# Editing a Nanobody Against a Sphingomonas Nuclear Transport Factor 2 Family Protein

The target, a nuclear transport factor 2 family protein from Sphingomonas: MEDGMDGDLRAVIEEWHRVVNEGDVTVARTIVTDDVEVGGPRGSASGVDAFISWIESAGIHLEPVAWHPLPDAGVVVEQRASRPGGGRSAEQHPIPVVTLFKLRGDRIAGSWRFDTVREALVYPAAVQ

The starting nanobody, numbered sequentially like the target: QVQLVESGGGLVQPGGSLRLSCAASGITHNSYYMGWYRQAPGKQRELVARSTARGKLTYADSVKGRFTISRDNDKSTVYLQMNSLKPEDTAVYYCNIKFPTLTTFIVEESWGQGTQVTVSS

The predicted pose of the binder on its target:
């Protein structure tokens, strides 16, 4: 539901979470731009195939817990990340992560992952 | 950190069978991508069979119905059963595992050293 945020923008990002959590690579191709950036402060890749490759490799669950709207079709989302298939590591408990999204039209043009909201808010794509 | 050792290659006549094994060490969870790739002399490495982190299987058209990818999580071992082998299947076969982090879009991966499969009369 809208909470001071563009309902169409929120719906696309909610669909992004569903796509990632379910591994829905068919729909994944439809919610991003052809040149989508996927990255963060340690480097980025571009293109739909980079996004699809990550979905196919990651096997993670991202639960959105807080939304921070930005100007120019942007939002920073706080999430809890976990591996639902069970594990043999300390990563079994959900941990906090953050994703900055930027849209172009009705598709995600960029997504960048960070440890904190503060890092996301100062990232160049967040201020442009 | 993840190390992969392939075995099971060899020389076989057309129509024969081989089973490749890929023993992994350093695996800390069961949600990972795994794939078998092959490279023939003078050609680029190509996907043969793979399983996504969620278990969706994909096969190259040239091997569908003849090859089967599987794994045994208790033994941390990935397999490729190859039946009805043809001379065109001659290549070095490589095991690949992709192991992304929870907190980034970075995908770490490991490759085995490869095992030769030769199909010749």
């Amino acid at each position: 539901m809208e909470d001071g945020m563009d309902g169409d923008l929120r719906a696309v990002i909610e669909e992004w979470h569903r796509v990632v959590n379910e591994g829905d690579v068919t729909v994944a191709r439809t919610i991003v731009t052809d040149d989508v950036e996927v990255g963060g402060p340690r480097g980025s890749a571009s293109g739909v195939d980079a996004f699809i490759s990550w979905i196919e490799s990651a096997g993670i669950h991202l639960e959105p817990v807080a939304w921070h709207p930005l100007p120019d079709a942007g939002v920073v989302v706080e999430q809890r990340a976990s591996r639902p298939g069970g594990g043999r590591s300390a990563e079994q408990h959900p941990i906090p992560v953050v994703t900055l999204f930027k849209l172009r039209g009705d598709r995600i043009a960029g997504s960048w992952r960070f440890d904190t909201v503060r890092e996301a808010l100062v990232y160049p794509a967040a201020v442009q | 950190q993840v190390q992969l050792v392939e075995s099971g290659g060899g020389l076989v006549q057309p129509g024969g069978s081989l089973r490749l094994s890929c023993a992994a060490s350093g695996i800390t969870h069961n949600s990972y991508y795994m794939g078998w790739y092959r490279q023939a002399p003078g050609k680029q490495r190509e996907l043969v069979a793979r399983s996504t982190a969620r278990g969706k299987l994909t096969y190259a058209d040239s091997v569908k119905g003849r090859f089967t990818i599987s794994r045994d999580n208790d033994k941390s071992t990935v397999y490729l059963q190859m039946n009805s082998l043809k001379p065109e299947d001659t290549a070095v076969y490589y095991c690949n595992i992709k192991f992304p982090t929870l907190t980034t879009f970075i995908v770490e991966e490991s490759w085995g050293q490869g095992t030769q499969v030769t199909v010749s009369s």

All structures here are computed rather than measured, so every effect on binding is a prediction.

## T52N and T104I

The binder's Thr52, in CDR2, rests against target Glu56, while Thr104, in CDR3, shares a backbone hydrogen bond with target Arg113. With T52N and T104I, predicted binding suffers badly, and the starting sequence remains the working design.

Asn52 still touches Glu56, but Ile104 gives up the Arg113 bond and leans on target Arg42. The larger side chain may reposition CDR3, although either edit could be responsible.

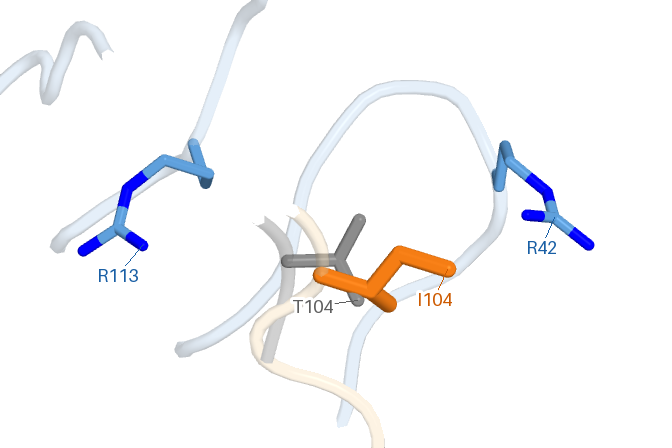
T104I near target Arg42 and Arg113, with the old side chain gray, the new one orange and target residues blue. Here and below, any dashes link polar atoms that lie close in one sampled model; only those that persist from model to model count as bonds in the text.

## R54Y and F105I

Binder Arg54 hydrogen-bonds to the backbone of target Val20, Asn21, Ile55 and Ile60. Binder Phe105 nestles among target Trp16, Val38, Gly39, Trp54, Ser111, Trp112 and Arg113. The binder with R54Y and F105I is predicted to fall far short of the working design.

No reliable binding geometry emerges. Tyrosine cannot reproduce arginine's fan of hydrogen-bond donors, and isoleucine lacks a flat ring, so two anchors are probably weakened together.

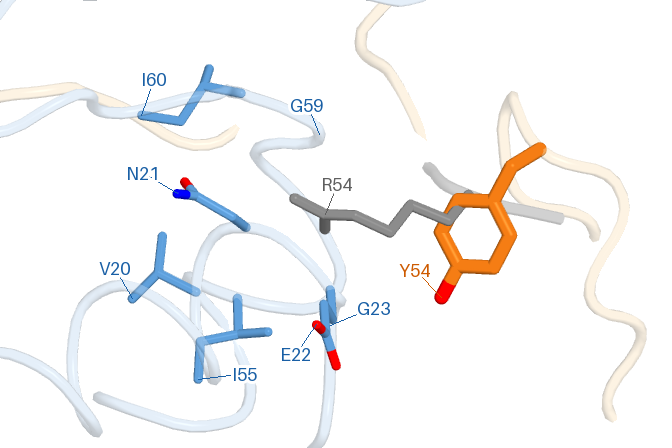
R54Y laid onto the earlier design's pose, near target Val20, Asn21, Ile55 and Ile60.

## L102I and F105G

Binder Leu102 lies among target Ile60, Ala81, Ser82, Arg83, Glu91 and Ile95, with a backbone bond to Arg113, while Phe105 fills its partly aromatic pocket. The L102I and F105G variant is expected to engage the target much less strongly than the working design.

Its placement is uncertain. Glycine would leave the phenylalanine pocket empty, which may obscure any subtler effect of isoleucine's branching.

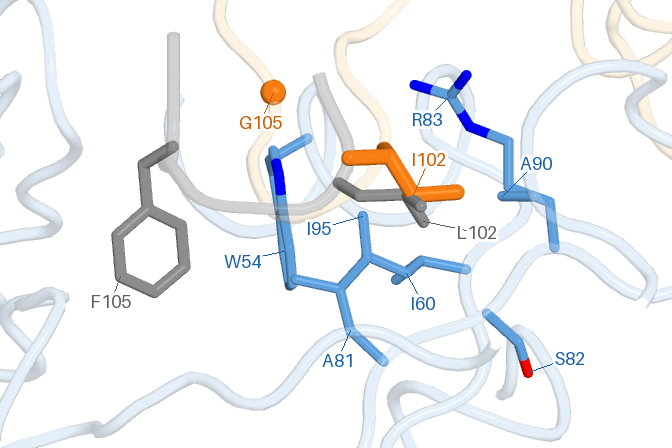
L102I and F105G, with target Trp54, Ile60, Ala81, Arg83 and Ile95.

## L102D and V107S

Binder Leu102 has target Ile60, Ala81 and Ile95 as nonpolar neighbors, and binder Val107 touches target Trp54. With L102D and V107S, the modeled complex seems far more loosely bound.

The binder shifts, leaving Asp102 only grazing target Arg83 and Arg113, while Ser107 hydrogen-bonds to target Ser57. Burying a carboxylate among hydrocarbons is costly, and the nearby arginines apparently do not compensate.

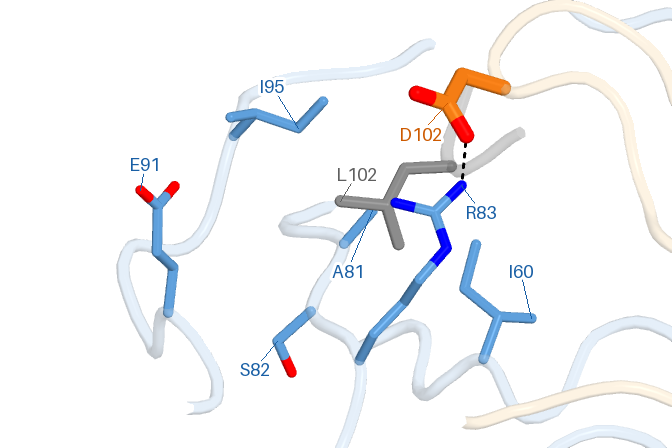
L102D, with target Ile60, Ala81, Arg83, Glu91 and Ile95.

## F105D and I106L

Binder Phe105 contacts target Val38 and Trp54, among others, and the adjacent Ile106 lies against target Arg42. On making F105D and I106L, predicted binding drops sharply.

The binder finds no dependable orientation. Aspartate is the likelier cause, since it replaces a broad nonpolar ring with a small charged group, whereas leucine preserves isoleucine's size and character.

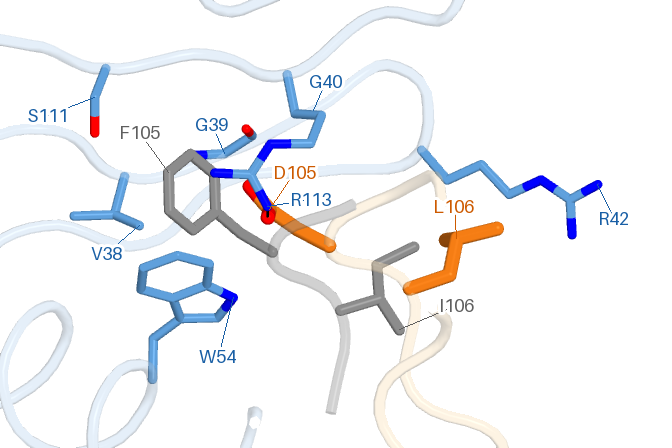
F105D and I106L, with target Val38, Gly39, Arg42, Trp54 and Arg113.

## K98I and T103N

In the binder's CDR3, Lys98 touches target Ser57 and Thr103 touches target Val97. The binder with K98I and T103N is predicted to underperform the working design by a wide margin.

The complex cannot be placed with confidence. Such modest original contacts do not explain this, though a change in CDR3's shape is possible.

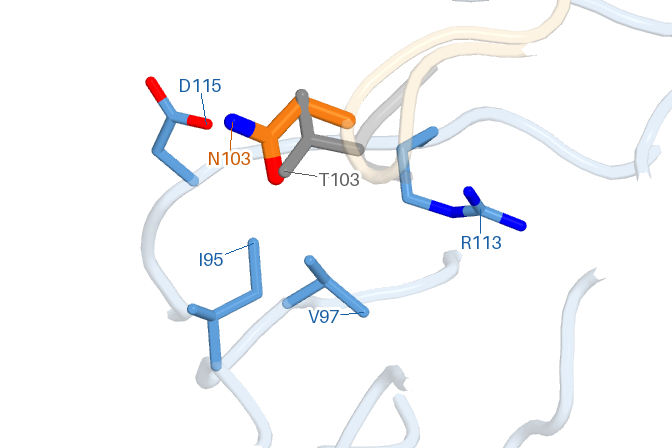
T103N, with target Ile95, Val97, Arg113 and Asp115.

## S31K and T104S

Binder Ser31, in CDR1, only brushes target Ser57 to Gly59, Arg83 and Gly85, while Thr104 has its backbone bond to target Arg113. The S31K and T104S variant is predicted to engage the target more strongly, and it becomes the working design.

Lys31 hydrogen-bonds to the backbone of target Pro84 and lies along Gly85 and Gly86, and binder Asn30 gains a backbone bond to Gly86. Ser104 now makes a backbone bond with target Trp54, and binder Phe105 adds contact with target Thr99. Lysine's reach plausibly suits the exposed backbone of this glycine-rich loop, while serine may let CDR3 settle differently. Their contributions cannot be separated.

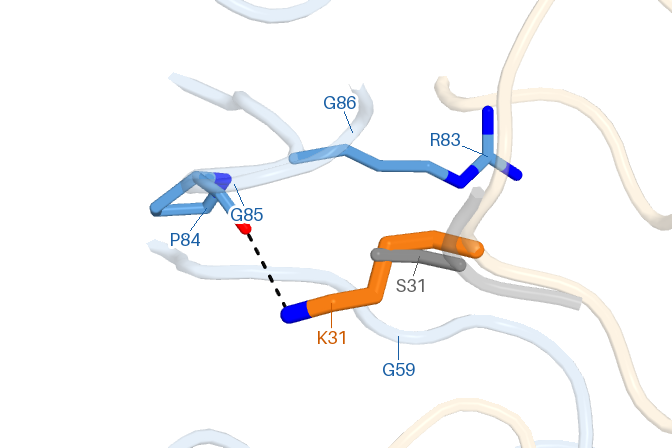
S31K, with target Gly59, Arg83, Pro84, Gly85 and Gly86.

## Y33H and T103I

Binder Tyr33 rests on target Ser57, and Thr103 now shares a backbone bond with target Arg42. With Y33H and T103I, the predicted association seems much looser than in the working design.

His33 keeps the Ser57 contact, but Ile103 loses the bond and only skims target Ile95, Val97 and Arg113. The added hydrocarbon apparently finds little to grip, and the smaller ring at 33 may also matter.

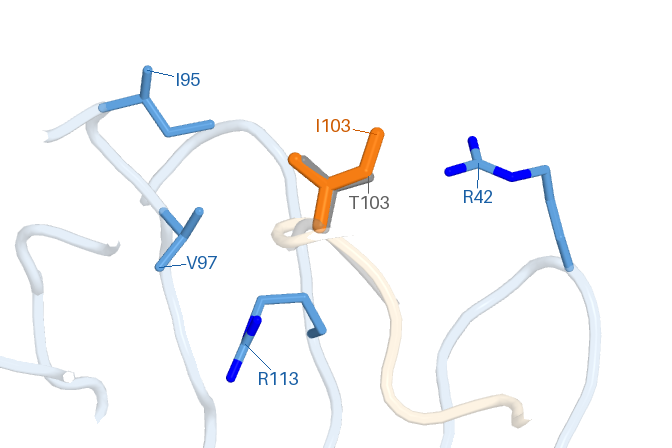
T103I, with target Arg42, Ile95, Val97 and Arg113.

## Y32T and T52H

Binder Tyr32 has a glancing contact with target Ser57, and Thr52 sits against target Glu56. With Y32T and T52H, computed binding suffers greatly.

Thr32 has no consistent partner. His52 still meets Glu56, but binder Arg50 loses its salt bridge to that glutamate. The bulkier ring may disturb this charge pair, showing how an edit could keep its own contact at a neighbor's expense.

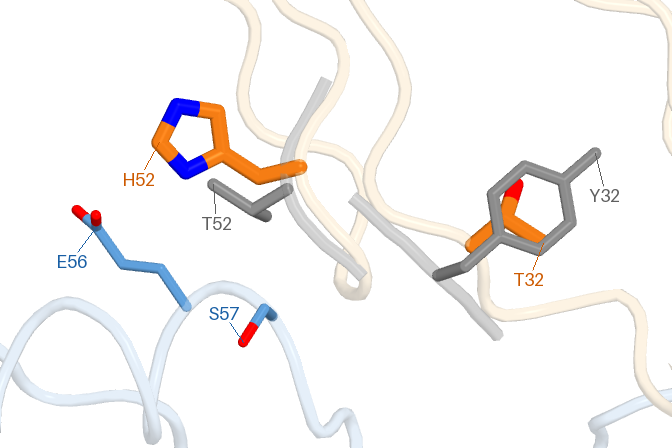
T52H and Y32T, with target Glu56 and Ser57.

## R50Y and F105V

Binder Arg50 pairs with target Glu56, and Phe105 occupies the pocket bounded by target Trp16, Val38, Trp54 and Thr99. The binder with R50Y and F105V is expected to trail far behind the working design.

No convincing arrangement is found. Tyrosine cannot supply the positive charge, and valine, though nonpolar, is probably too short for the pocket.

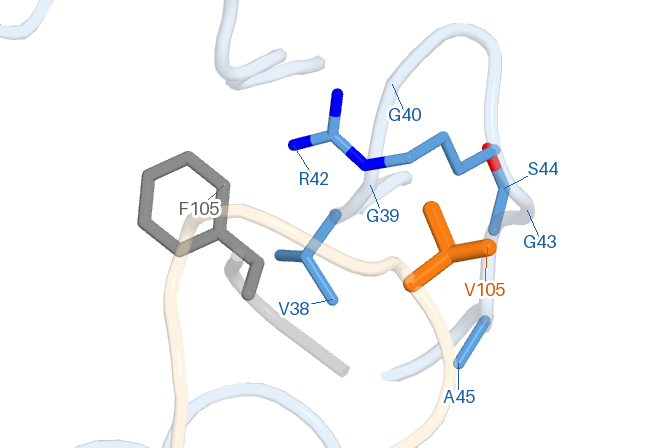
F105V laid onto the earlier design's pose, near target Val38, Gly39, Gly40 and Arg42.

## T28K and P100E

Binder Thr28 has no persistent target contact at this stage. Binder Pro100 touches target Trp54, Ser57 and Ala58 and has a backbone bond with Arg83. The T28K and P100E variant is predicted to hold the target far less strongly than the working design.

Its binding mode is unresolved. Glutamate may be too long and polar for proline's niche, and Lys28 could be repelled by the target's arginine-bearing loop.

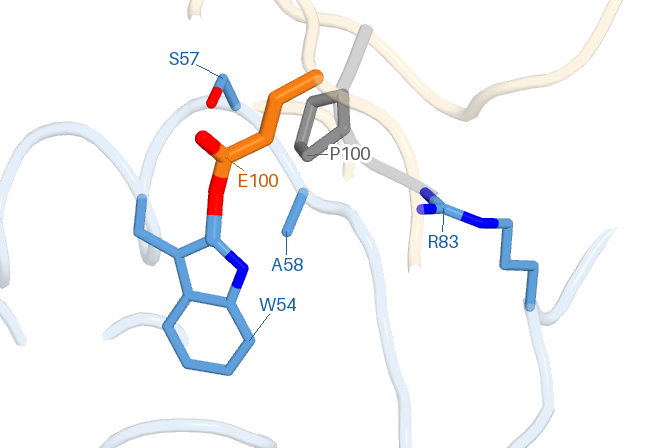
P100E, with target Trp54, Ser57, Ala58 and Arg83.

## T101I and L102Y

Binder Thr101 just reaches target Arg83, while Leu102 sits in its pocket by target Ile60, Ala81 and Ile95. With T101I and L102Y, the modeled complex seems much more weakly held.

Ile101 makes no lasting contact, Tyr102 merely grazes Arg83, and binder His29 and Pro100 lose their hydrogen bonds to that arginine. Together, the bulkier residues appear to unseat this stretch of CDR3.

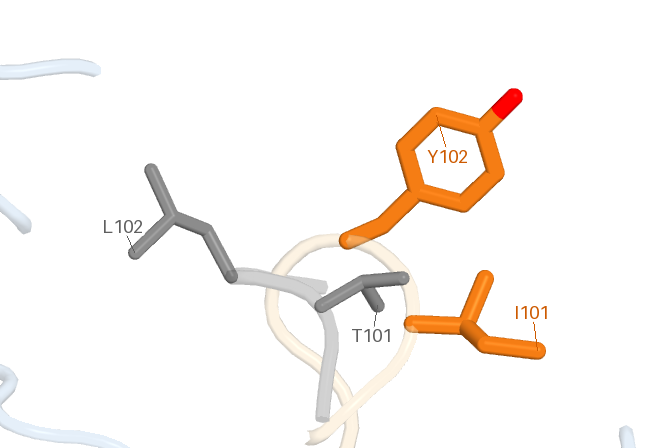
L102Y and T101I, with the old binder laid onto the new pose and no target residue near enough to draw.

## H29S and F105N

Binder His29 both touches and hydrogen-bonds to target Arg83, and Phe105 lies between target residues including Val38 and Trp54. After H29S and F105N, predicted binding deteriorates severely.

The position of the binder is again doubtful. Serine may not reach Arg83, and asparagine, although uncharged, offers little nonpolar surface. Every replacement of Phe105 so far accompanies the same uncertainty, which suggests the ring itself matters.

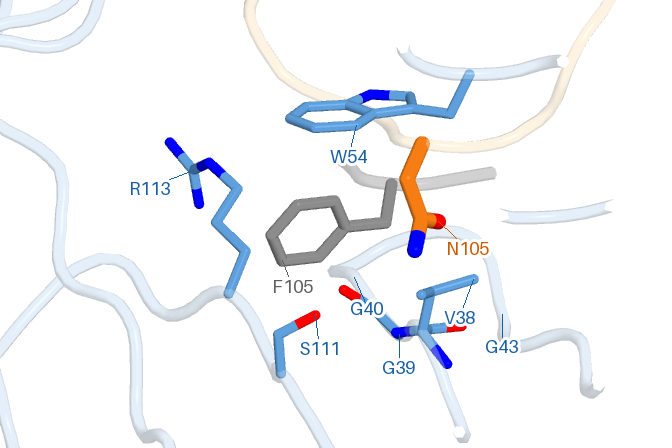
F105N, with target Val38, Gly39, Trp54, Ser111 and Arg113.

## T28D and P100A

Binder Thr28 still lacks a regular partner, and Pro100 lies against target Trp54, Ser57 and Ala58. The binder with T28D and P100A is predicted to outbind the working design, and it takes its place.

Asp28 lightly touches target Arg88 and Ser89. Ala100 keeps the Ala58 contact and the backbone bond to target Arg83, although binder His29 loses its hydrogen bond there. Binder Val107 gains contact with target Ser53 and Ser57. Alanine may relax CDR3 while remaining compact, and aspartate may complement Arg88, but neither edit is tested alone.

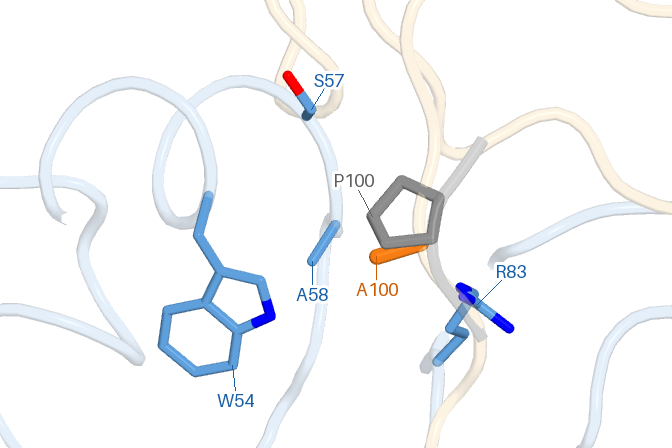
P100A, with target Trp54, Ser57, Ala58 and Arg83.

## L102Y and S104Y

Binder Leu102 retains its pocket, including contact with target Arg83, and Ser104 has a backbone bond with target Trp54. The L102Y and S104Y variant is expected to engage the target far less strongly than the working design.

This time Tyr102 keeps most of leucine's neighbors, though not Arg83, and hydrogen-bonds to target Glu91. Tyr104 loses the Trp54 bond and leans on target Arg113. As with isoleucine earlier, bulk at 104 may be unwelcome, but Tyr102 could share the blame despite its contacts.

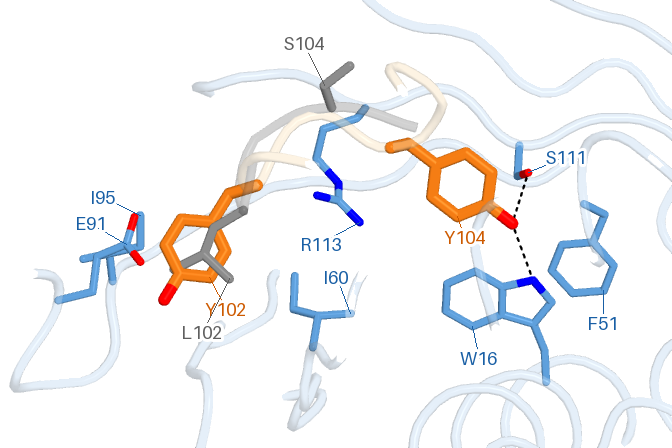
L102Y and S104Y, with target Trp16, Ile60, Glu91, Ile95 and Arg113.

## R50L and T103A

Binder Arg50 forms the salt bridge to target Glu56, while Thr103 now only brushes target Arg42, Ile95, Val97 and Arg113. With R50L and T103A, the predicted complex seems more loosely bound.

Leu50 finds no steady partner, Ala103 stays peripheral, and binder Phe105 loses contact with target Thr99. The missing salt bridge is the simplest explanation, consistent with the other variants that lack it.

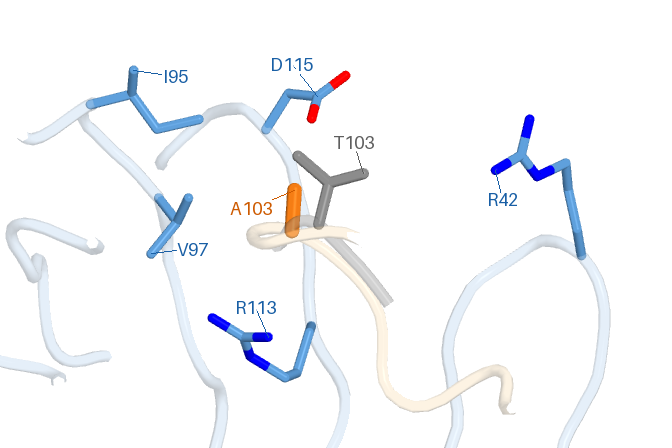
T103A, with target Arg42, Ile95, Val97, Arg113 and Asp115.

## K98L and I106V

Binder Lys98 skims target Ser53 and Ser57, and Ile106 lies along target Gly43 and Ser44. With K98L and I106V, predicted binding declines, so the working design is unchanged.

Leu98 makes similarly faint contacts, and Val106 retains only Gly43. Binder Phe105 and Val107 lose target Thr99 and Ser53 respectively, and binder Asp28 comes close to the like charge of target Glu91. These small losses may add up.

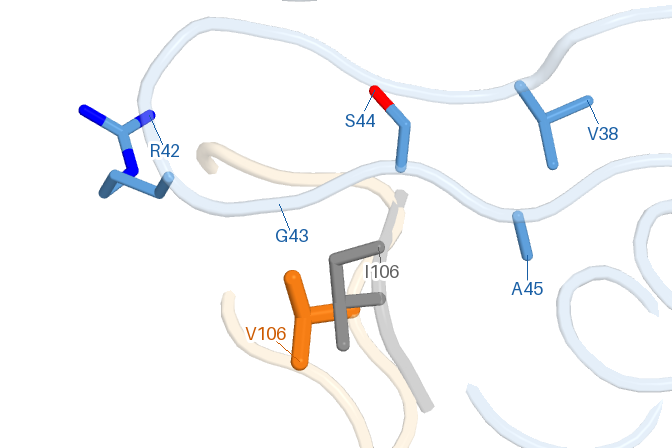
I106V, with target Val38, Arg42, Gly43, Ser44 and Ala45.

## The resulting design

The best design carries T28D, S31K, P100A and T104S. It has a confidently modeled interface and is predicted to bind far better than the starting nanobody.

Its sequence: QVQLVESGGGLVQPGGSLRLSCAASGIDHNKYYMGWYRQAPGKQRELVARSTARGKLTYADSVKGRFTISRDNDKSTVYLQMNSLKPEDTAVYYCNIKFATLTSFIVEESWGQGTQVTVSS

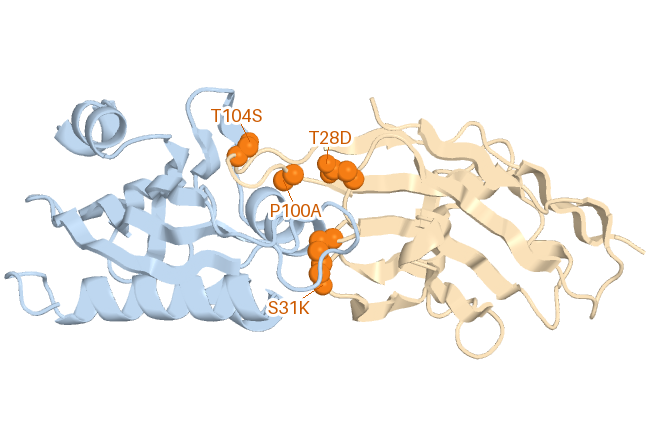
The whole final complex, with the target pale blue, the binder pale orange and side chains that differ from the start as orange spheres.

## What this target wants from a binder

Because all edits come in pairs, preferences at single positions are inferences. The predictions favor two nonpolar anchors in the binder's CDR3: phenylalanine at 105, among target Trp16, Val38 and Trp54, and leucine at 102, beside target Ile60, Ala81 and Ile95. Around these, they favor small residues at 100 and 104, with Ile106 and Val107 covering the adjacent surface.

In CDR2, the models favor arginine at 50 to pair with target Glu56, a compact threonine at 52, and arginine at 54 to hydrogen-bond with the target's backbone. In CDR1, they favor His29 against target Arg83 and lysine at 31 reaching the glycine-rich loop, with aspartate acceptable at 28.

The predictions argue against shrinking the ring at binder position 105, putting a negative charge at 100, 102 or 105, adding bulk at 52, 102 or 104, and giving up the salt bridge to target Glu56.